Antibody Fv designs against a heavy-metal-associated domain

The target was a heavy-metal-associated domain-containing protein from Comamonadaceae.

Target sequence: MSTTKTLYQIDNMDCSSEEAQIRGRLGKLTGVRDLSFDLKQRKLTVEHDVDALAAIEAALREIGMNAKRT

Starting Fv, numbered sequentially along each chain: VH: QVQLVESGGGLVKPGGSLRLSCAASGFTFSDHKMNWVRQAPGKGLEWVGRILSGSSGYTTDHAAPVKGRFAISRDDSENTLYLQMNSLKTEDTAVYYCTTKVFEDLGPIILVSFVWGQGTMVTVSS VL: DIQMTQSPSSLSASVGDRVTITCRAGQSIGYTLNWYQQKPGKAPKLLIYAASTLASGVPSRFSGSGSGTDFTLTISSLQREDFATYYCQQYNRPLSFGGGTKVEIK

In silico complex, binder last:
Amino acid sequence: MSTTKTLYQIDNMDCSSEEAQIRGRLGKLTGVRDLSFDLKQRKLTVEHDVDALAAIEAALREIGMNAKRT
Amino acid sequence: QVQLVESGGGLVKPGGSLRLSCAASGFTFSDHKMNWVRQAPGKGLEWVGRILSGSSGYTTDHAAPVKGRFAISRDDSENTLYLQMNSLKTEDTAVYYCTTKVFEDLGPIILVSFVWGQGTMVTVSS
Amino acid sequence: DIQMTQSPSSLSASVGDRVTITCRAGQSIGYTLNWYQQKPGKAPKLLIYAASTLASGVPSRFSGSGSGTDFTLTISSLQREDFATYYCQQYNRPLSFGGGTKVEIK
């Protein structure tokens, strides 16, 4: 499966508790390979299989994260 | 169990000062941002301010009506949030709540809660 | 601050009625919208988070919908215990609340 990186701006991700929540939830998904966090800029980079994109975005919504692709 | 308990409310004259506390238990307080919200008698809910975790530099932000008069701080070793209120006005009369978002991963179910304390009443009156 | 406009400010309804309450955000907030129920003398109780997800222990007669700027809370069949004031709350940046909707018995 082809892989890609998706960069998100997450306006309500600003503390280590949100990072931990995202790591815990996305770590359960098939096709997620790596997560990189920048809490200062409220950015998340996900390295993932191309067909995992919808599941990633549904999971972020489920835990109450306002993620916008950039 | 996750719990927030506010204290320190009371009667104070205009121009006075008061410090509120919010004791937290049942979650990792030091990782969580914390908010103060108030409600004047018979009125709606109004955000007062918030403080971020130490991982984000304890940055604070305040609503315009209280900016420069109120200060938010925390003591992570005591699991306690504070609101220092100075130059109090009659329009600051309200019940004050602390609140935060708590995430709980139960395996097949993800639970998200916005936890509130019971509130503490501040009355600013001559 | 993101302004939240909630309507109606009050309504009268009977047990069994379908009740709809709306909330509009002054700018897009995605799905970062909660609904609370509040009874006199009590702290707000979370009903819905992430616009449409029921909080633990909340009856299925409550539902939420919408995204972006327009959001709706629906009570499909009003019960006696549902007479309360309801608030929407955005949590995108940082927090703000709608003005509230008081649901009264007719």

All structures and binding outcomes here were computed, and none was measured.

Design 1 combined heavy-chain V102->I/L111->R with light-chain A55->R. None of the old residues touched the target steadily. Relative to the starting Fv, the swaps gave an equivalent predicted binder, so the start remained the incumbent. The new residues made no steady contact either, which probably explained the tie.

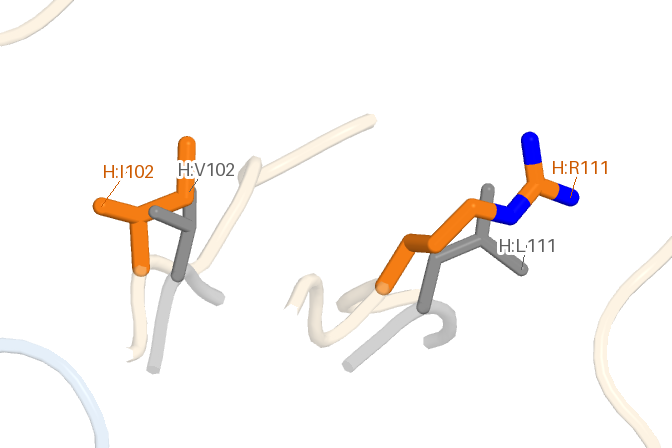
Heavy-chain V102->I/L111->R, with old side chains gray and new ones orange; target residues, blue in other close-ups, are too distant to appear. Here and below, any dashes link polar atoms that lie close in one sampled model; a bond that most other predictions lack is treated as absent in the text.

Design 2 was heavy-chain H32->S/S56->H. H32 had rested on target S17, and S56 had hydrogen-bonded to the target D14 backbone. Predicted binding after the swaps was reduced. H56 kept that bond and added one to the target L39 backbone, but S32 only grazed the target, and heavy-chain S55 lost a bond to target S16. Looser contact around target S16 and S17 may have outweighed the gain.

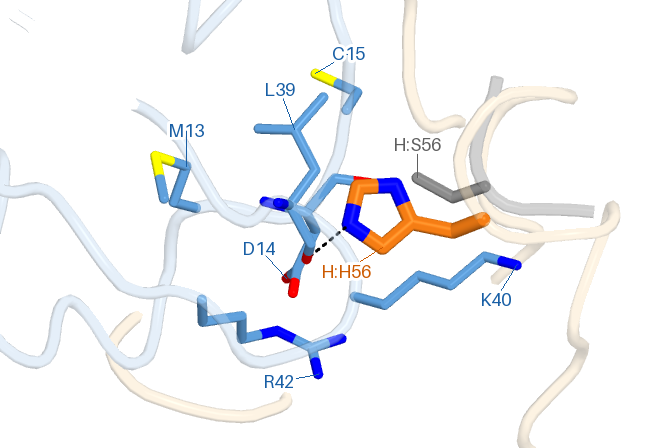
Heavy-chain S56->H beside target D14, C15 and L39.

Design 3 was heavy-chain S55->P/F103->L/D105->A. The old residues had, respectively, hydrogen-bonded to target S16, packed against target Q21 and I63, and formed a salt bridge with target K28. The model suggested that the swaps hindered recognition. L103 kept both packing partners, but P55 only leaned on target S16 and A105 lost contact, making the missing polar bonds a plausible cause.

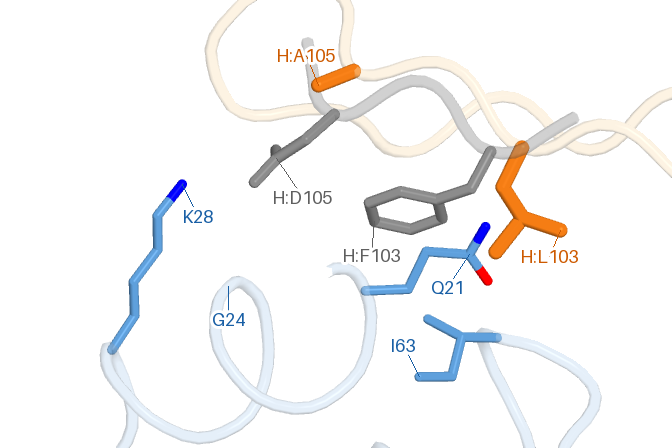
Heavy-chain F103->L/D105->A with target Q21, G24, K28 and I63.

Design 4 was light-chain Y91->F/P94->R. Y91 had lain against target G64, while P94 had no steady partner. Relative to the incumbent, this was a better predicted binder, and both swaps were kept. F91 still covered target G64, R94 found no partner, and heavy-chain R50 lost its salt bridge to target D14. These contacts did not explain the gain.

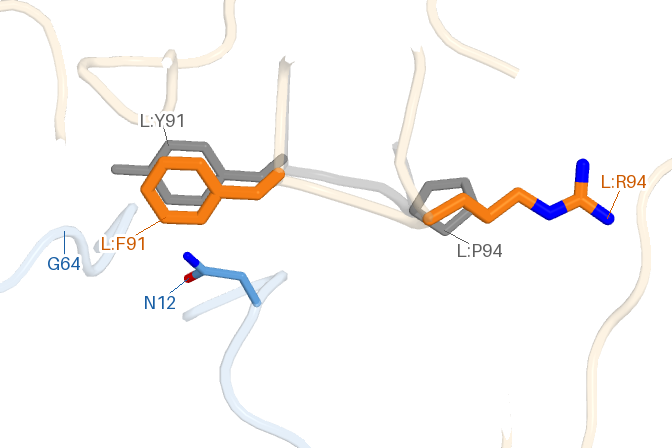
Light-chain Y91->F/P94->R with target N12 and G64.

Design 5 joined heavy-chain K101->I to light-chain T32->N/A50->S. K101 had hydrogen-bonded to target Q21, T32 had touched target N66, and A50 had no stable contact. Predicted binding fell sharply. I101, unable to donate a side-chain hydrogen bond, lost contact. N32 bonded to target N66, but light-chain N92 let go of it. Either loss could have contributed.

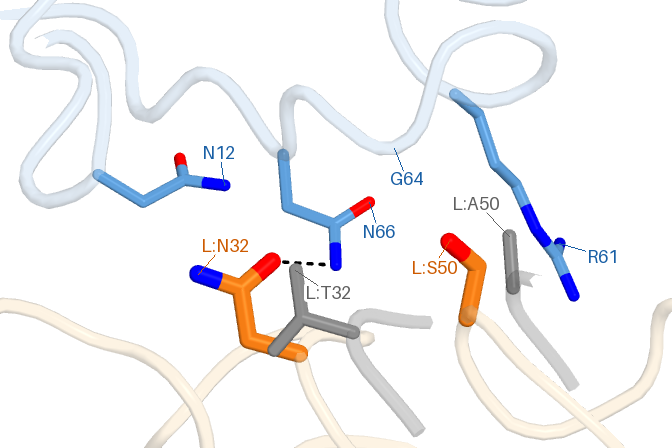
Light-chain T32->N/A50->S near target R61, G64 and N66.

Design 6 combined heavy-chain V102->T/I109->T with light-chain A55->Q, all at positions lacking steady contact. The model suggested enhanced recognition, and this became the incumbent. Only T109 reached the target, brushing its R25 and E62, while heavy-chain D31 and I110 gained packing on target S16 and I63, respectively. A small hydroxyl side chain may have suited that charged pair, though no swap was isolated.

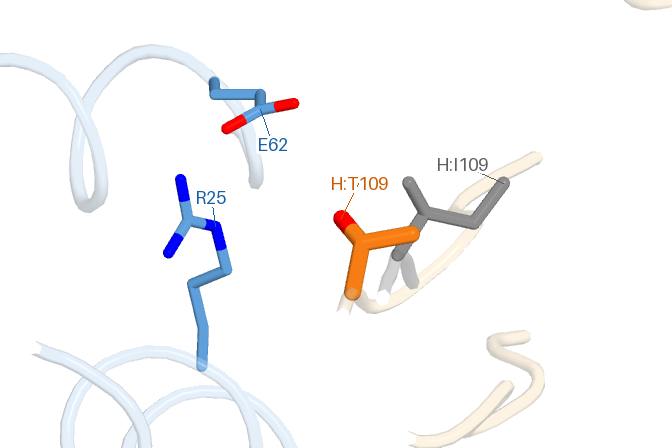
Heavy-chain I109->T beside target R25 and E62.

Design 7 paired heavy-chain D31->G/S55->I with light-chain N92->D. D31 had hydrogen-bonded to target S16 and S17, S55 to target S16, and N92 to target N66. The result was predicted to bind about as well as the incumbent and was not kept. G31 retained the backbone bonds to target S17, and I55 packed against target C15, S16 and L39. D92 held target N66 and added a backbone bond to target N12, though near the like-charged target D11. Gains and losses perhaps cancelled.

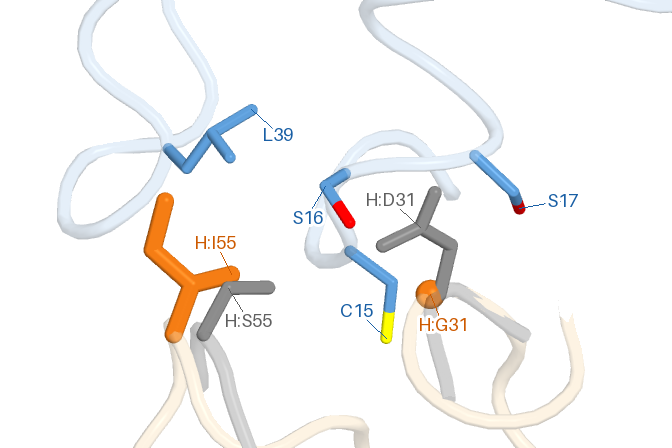
Heavy-chain D31->G/S55->I with target C15, S16, S17 and L39.

Design 8 was heavy-chain L52->V/F103->G. L52 had covered target D14 and C15, and F103 target S17 and Q21. Predicted binding afterward was greatly reduced. V52 reached only target C15, G103 scarcely met target Q21, and heavy-chain S55 and K101 lost hydrogen bonds. Shrinking two packing residues probably loosened the interface.

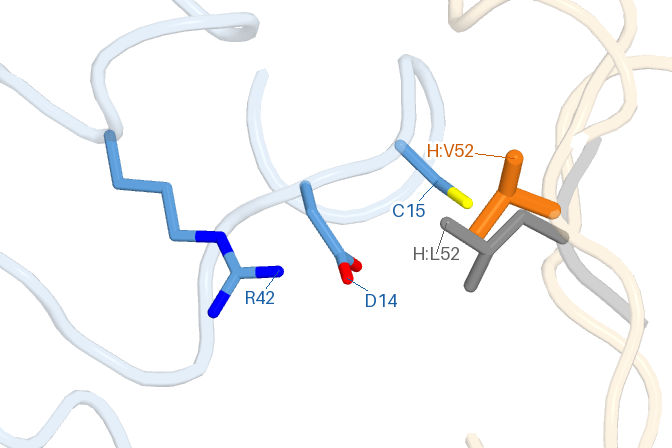
Heavy-chain L52->V beside target D14, C15 and R42.

Design 9 combined heavy-chain D31->A/I110->Y with light-chain F91->T. D31 had held target S16 and S17, I110 had touched target G24, R25 and I63, and F91 had covered target G64. The model suggested hindered recognition. A31 kept its backbone bonds and Y110 bonded to target E62, but T91 left target G64, and light-chain Y49 lost target I63 and G64. Losing aromatic cover there was a plausible cost.

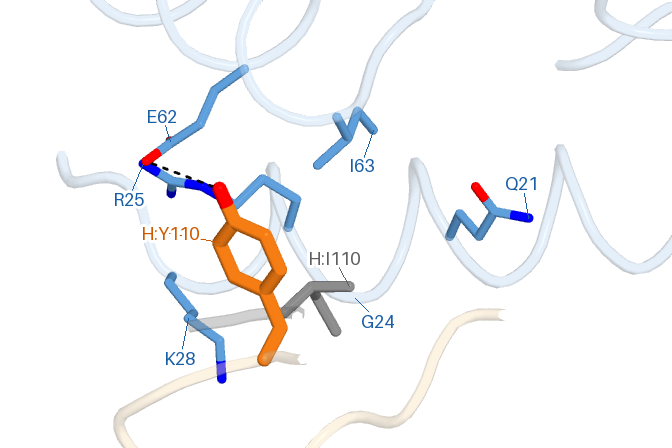
Heavy-chain I110->Y among target G24, R25, E62 and I63.

Design 10 joined heavy-chain T102->G/T109->I to light-chain T53->R. Only T109 had touched the target, lightly, at its R25 and E62. Relative to the incumbent, this was a poorer predicted binder. R53 bonded to the target E62 backbone, I109 lost contact, and heavy-chain V112 and light-chain Y49 stopped packing against target I63. A flexible glycine or the missing hydroxyl at 109 may have unsettled CDR-H3.

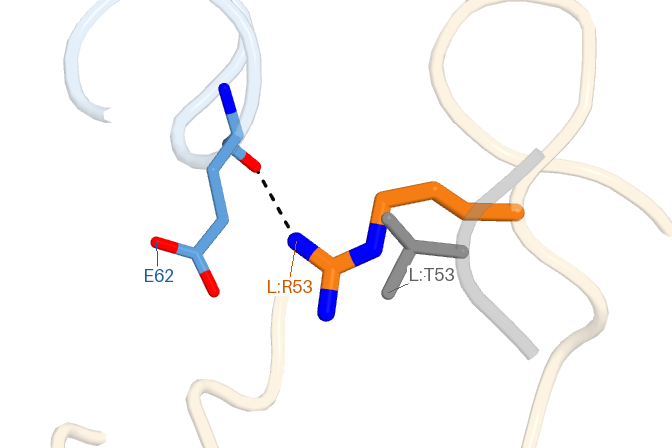
Light-chain T53->R beside target E62.

Design 11 paired heavy-chain L52->P/D105->N with light-chain Y49->L. L52 had covered target D14 and C15, D105 had paired with target K28, and Y49 had lain over target I63 and G64, bonding to the former's backbone. Predicted binding dropped steeply. No reliable bound arrangement emerged, so new contacts could not be read. Disturbing three contact sites together may have been too much.

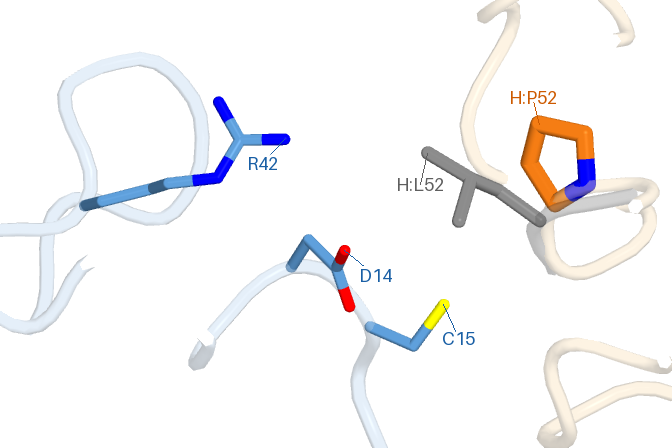
Heavy-chain L52->P, overlaid on the incumbent's pose, with target D14, C15 and R42.

Design 12 combined heavy-chain S53->H with light-chain Y31->Q. S53 had touched target C15, and Y31 target R61. The model suggested strongly hindered recognition. H53 hydrogen-bonded to target S16 and S17, but heavy-chain D31 lost bonds to both, and Q31 only grazed target R61. The larger histidine appeared to compete with heavy-chain D31 for the same site.

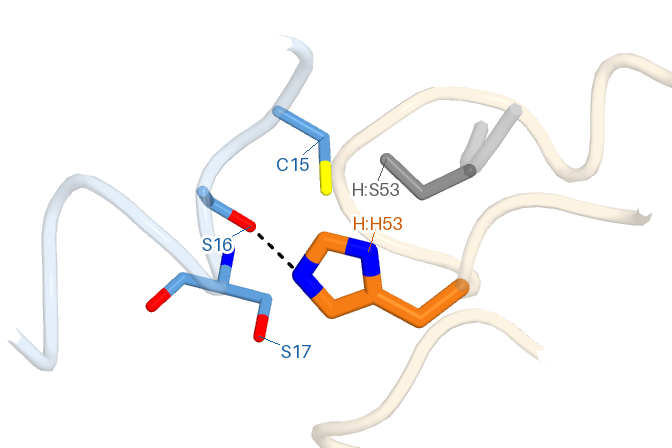
Heavy-chain S53->H with target C15, S16 and S17.

Design 13 was heavy-chain S53->Y/F103->L. S53 had rested on target C15, and F103 on target S17 and Q21. Against the incumbent, this was a far poorer predicted binder. Y53 bonded to the target S17 backbone, L103 shifted to target I63, and heavy-chain D31 again lost bonds to target S16 and S17. The repetition suggested little room for a ring at heavy-chain 53.

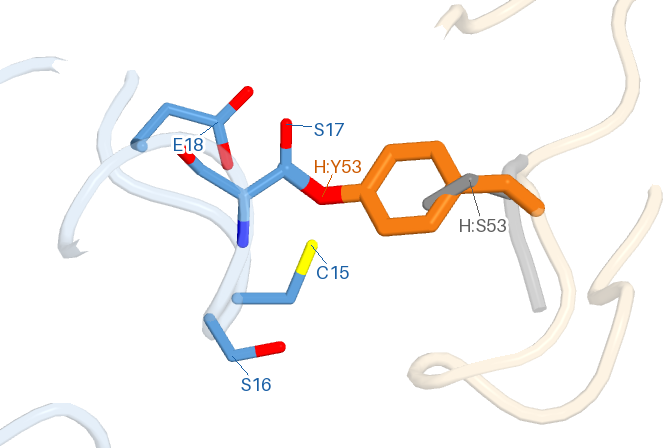
Heavy-chain S53->Y with target C15 through E18, the incumbent overlaid on the new pose.

Design 14 joined heavy-chain L106->D to light-chain I29->V/T53->R. I29 had brushed target N66, and the others had no steady contact. Predicted binding improved, making this the incumbent. R53 packed against target E62, V29 still brushed target N66, and D106 stayed free. Heavy-chain T109 gained hydrogen bonds to target R25 and E62, perhaps outweighing those that heavy-chain K101 lost. R53 had also appeared in design 10, so it could not take sole credit.

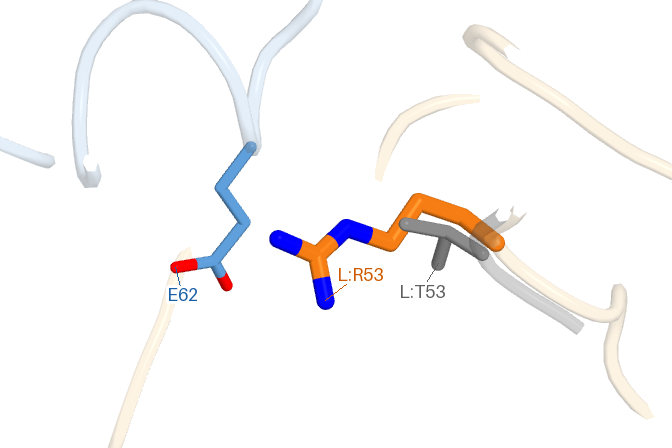
Light-chain T53->R with target E62.

Design 15 was heavy-chain D31->N/K101->I/F103->L. D31 had held target S16 and S17, K101 had skimmed target E18, Q21 and M65, and F103 had covered target S17, A20 and Q21. The model suggested severely hindered recognition. N31 kept the hydrogen bonds but not the packing, while I101 and L103 reached only target Q21. Thinner packing or the lost lysine charge may have mattered.

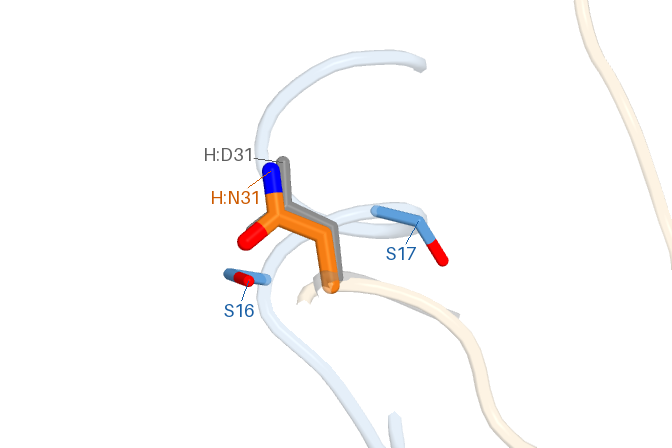
Heavy-chain D31->N beside target S16 and S17.

Design 16 paired heavy-chain L52->Y with light-chain G30->L/R53->L. L52 had covered target D14 and C15, G30 had grazed target N66, and R53 had touched target E62. Relative to the incumbent, this was a much poorer predicted binder. Y52 added a bond to target D14, L30 met target N66 and K68, and L53 stayed on target E62. Heavy-chain D31, however, lost bonds to target S16 and S17, possibly because the added bulk shifted the target.

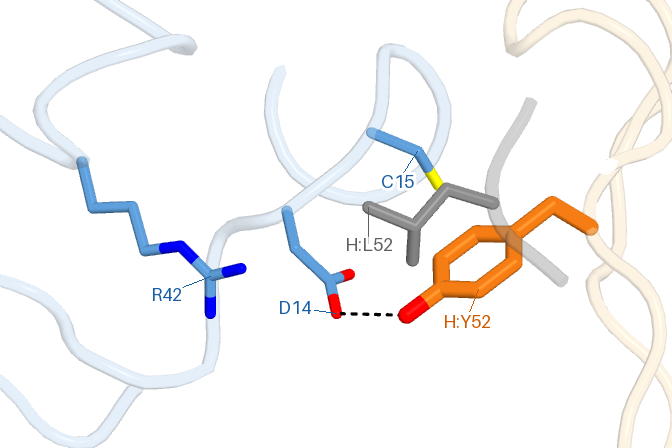
Heavy-chain L52->Y beside target D14, C15 and R42.

Design 17 was heavy-chain S56->D/P108->I. S56 had bonded to the target D14 backbone, and P108 had skimmed target K28. Predicted binding afterward was reduced. I108 made no steady contact, and D56 bonded to target S16 while heavy-chain D31 lost bonds to target S16 and S17. The new carboxylate may have displaced the existing one.

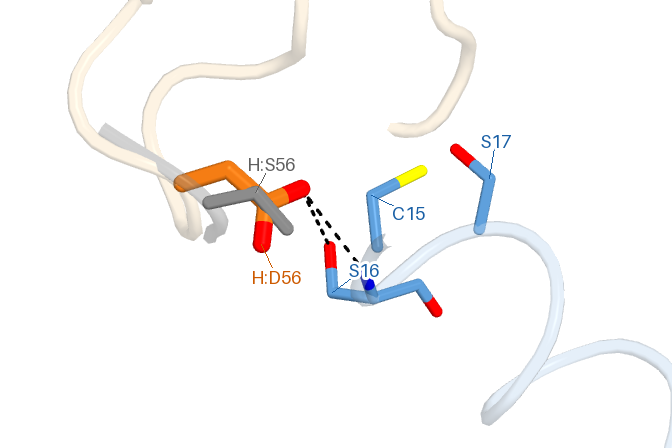
Heavy-chain S56->D with target C15, S16 and S17, the incumbent overlaid on the new pose.

Design 14 was best overall, with a confidently modelled interface and far better predicted binding than the start. It carried heavy-chain V102->T/L106->D/I109->T and light-chain I29->V/T53->R/A55->Q/Y91->F/P94->R.

Final sequence: VH: QVQLVESGGGLVKPGGSLRLSCAASGFTFSDHKMNWVRQAPGKGLEWVGRILSGSSGYTTDHAAPVKGRFAISRDDSENTLYLQMNSLKTEDTAVYYCTTKTFEDDGPTILVSFVWGQGTMVTVSS VL: DIQMTQSPSSLSASVGDRVTITCRAGQSVGYTLNWYQQKPGKAPKLLIYAASRLQSGVPSRFSGSGSGTDFTLTISSLQREDFATYYCQQFNRRLSFGGGTKVEIK

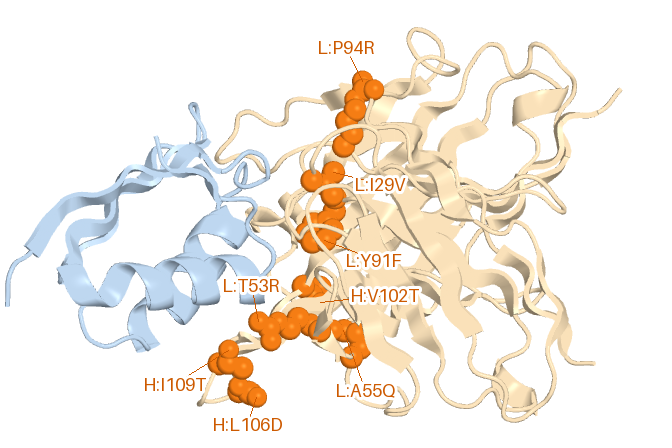
The final complex, with the target pale blue, the binder pale orange and side chains changed from the start as orange spheres.

Around target D14 through E18, the predictions favored preserving the existing fit. That meant heavy-chain D31 with its backbone bonded to target S17, a positive heavy-chain K33 against target D14 and E18, a mid-sized leucine at heavy-chain 52, and small serines at heavy-chain 53 and 56.

Along the target helices, they favored an aromatic F103, an acidic D105 facing target K28, a polar T109 at target R25 and E62, and hydrophobic I110 and V112, all heavy-chain. On the light-chain side, they favored aromatic Y49 and F91 over target I63 and G64, R53 beside target E62, and a hydrogen-bonding residue at 92 for target N66.

Predicted binding suffered in designs that crowded heavy-chain 52, 53 or 56, shrank heavy-chain L52 or F103, put isoleucine at heavy-chain 101, neutralized heavy-chain D105, or removed those light-chain rings. Since swaps always came in groups, each preference remained an inference. The most consistent warning was against new hydrogen bonds that came at the expense of the backbone pairing between heavy-chain 31 and target S17.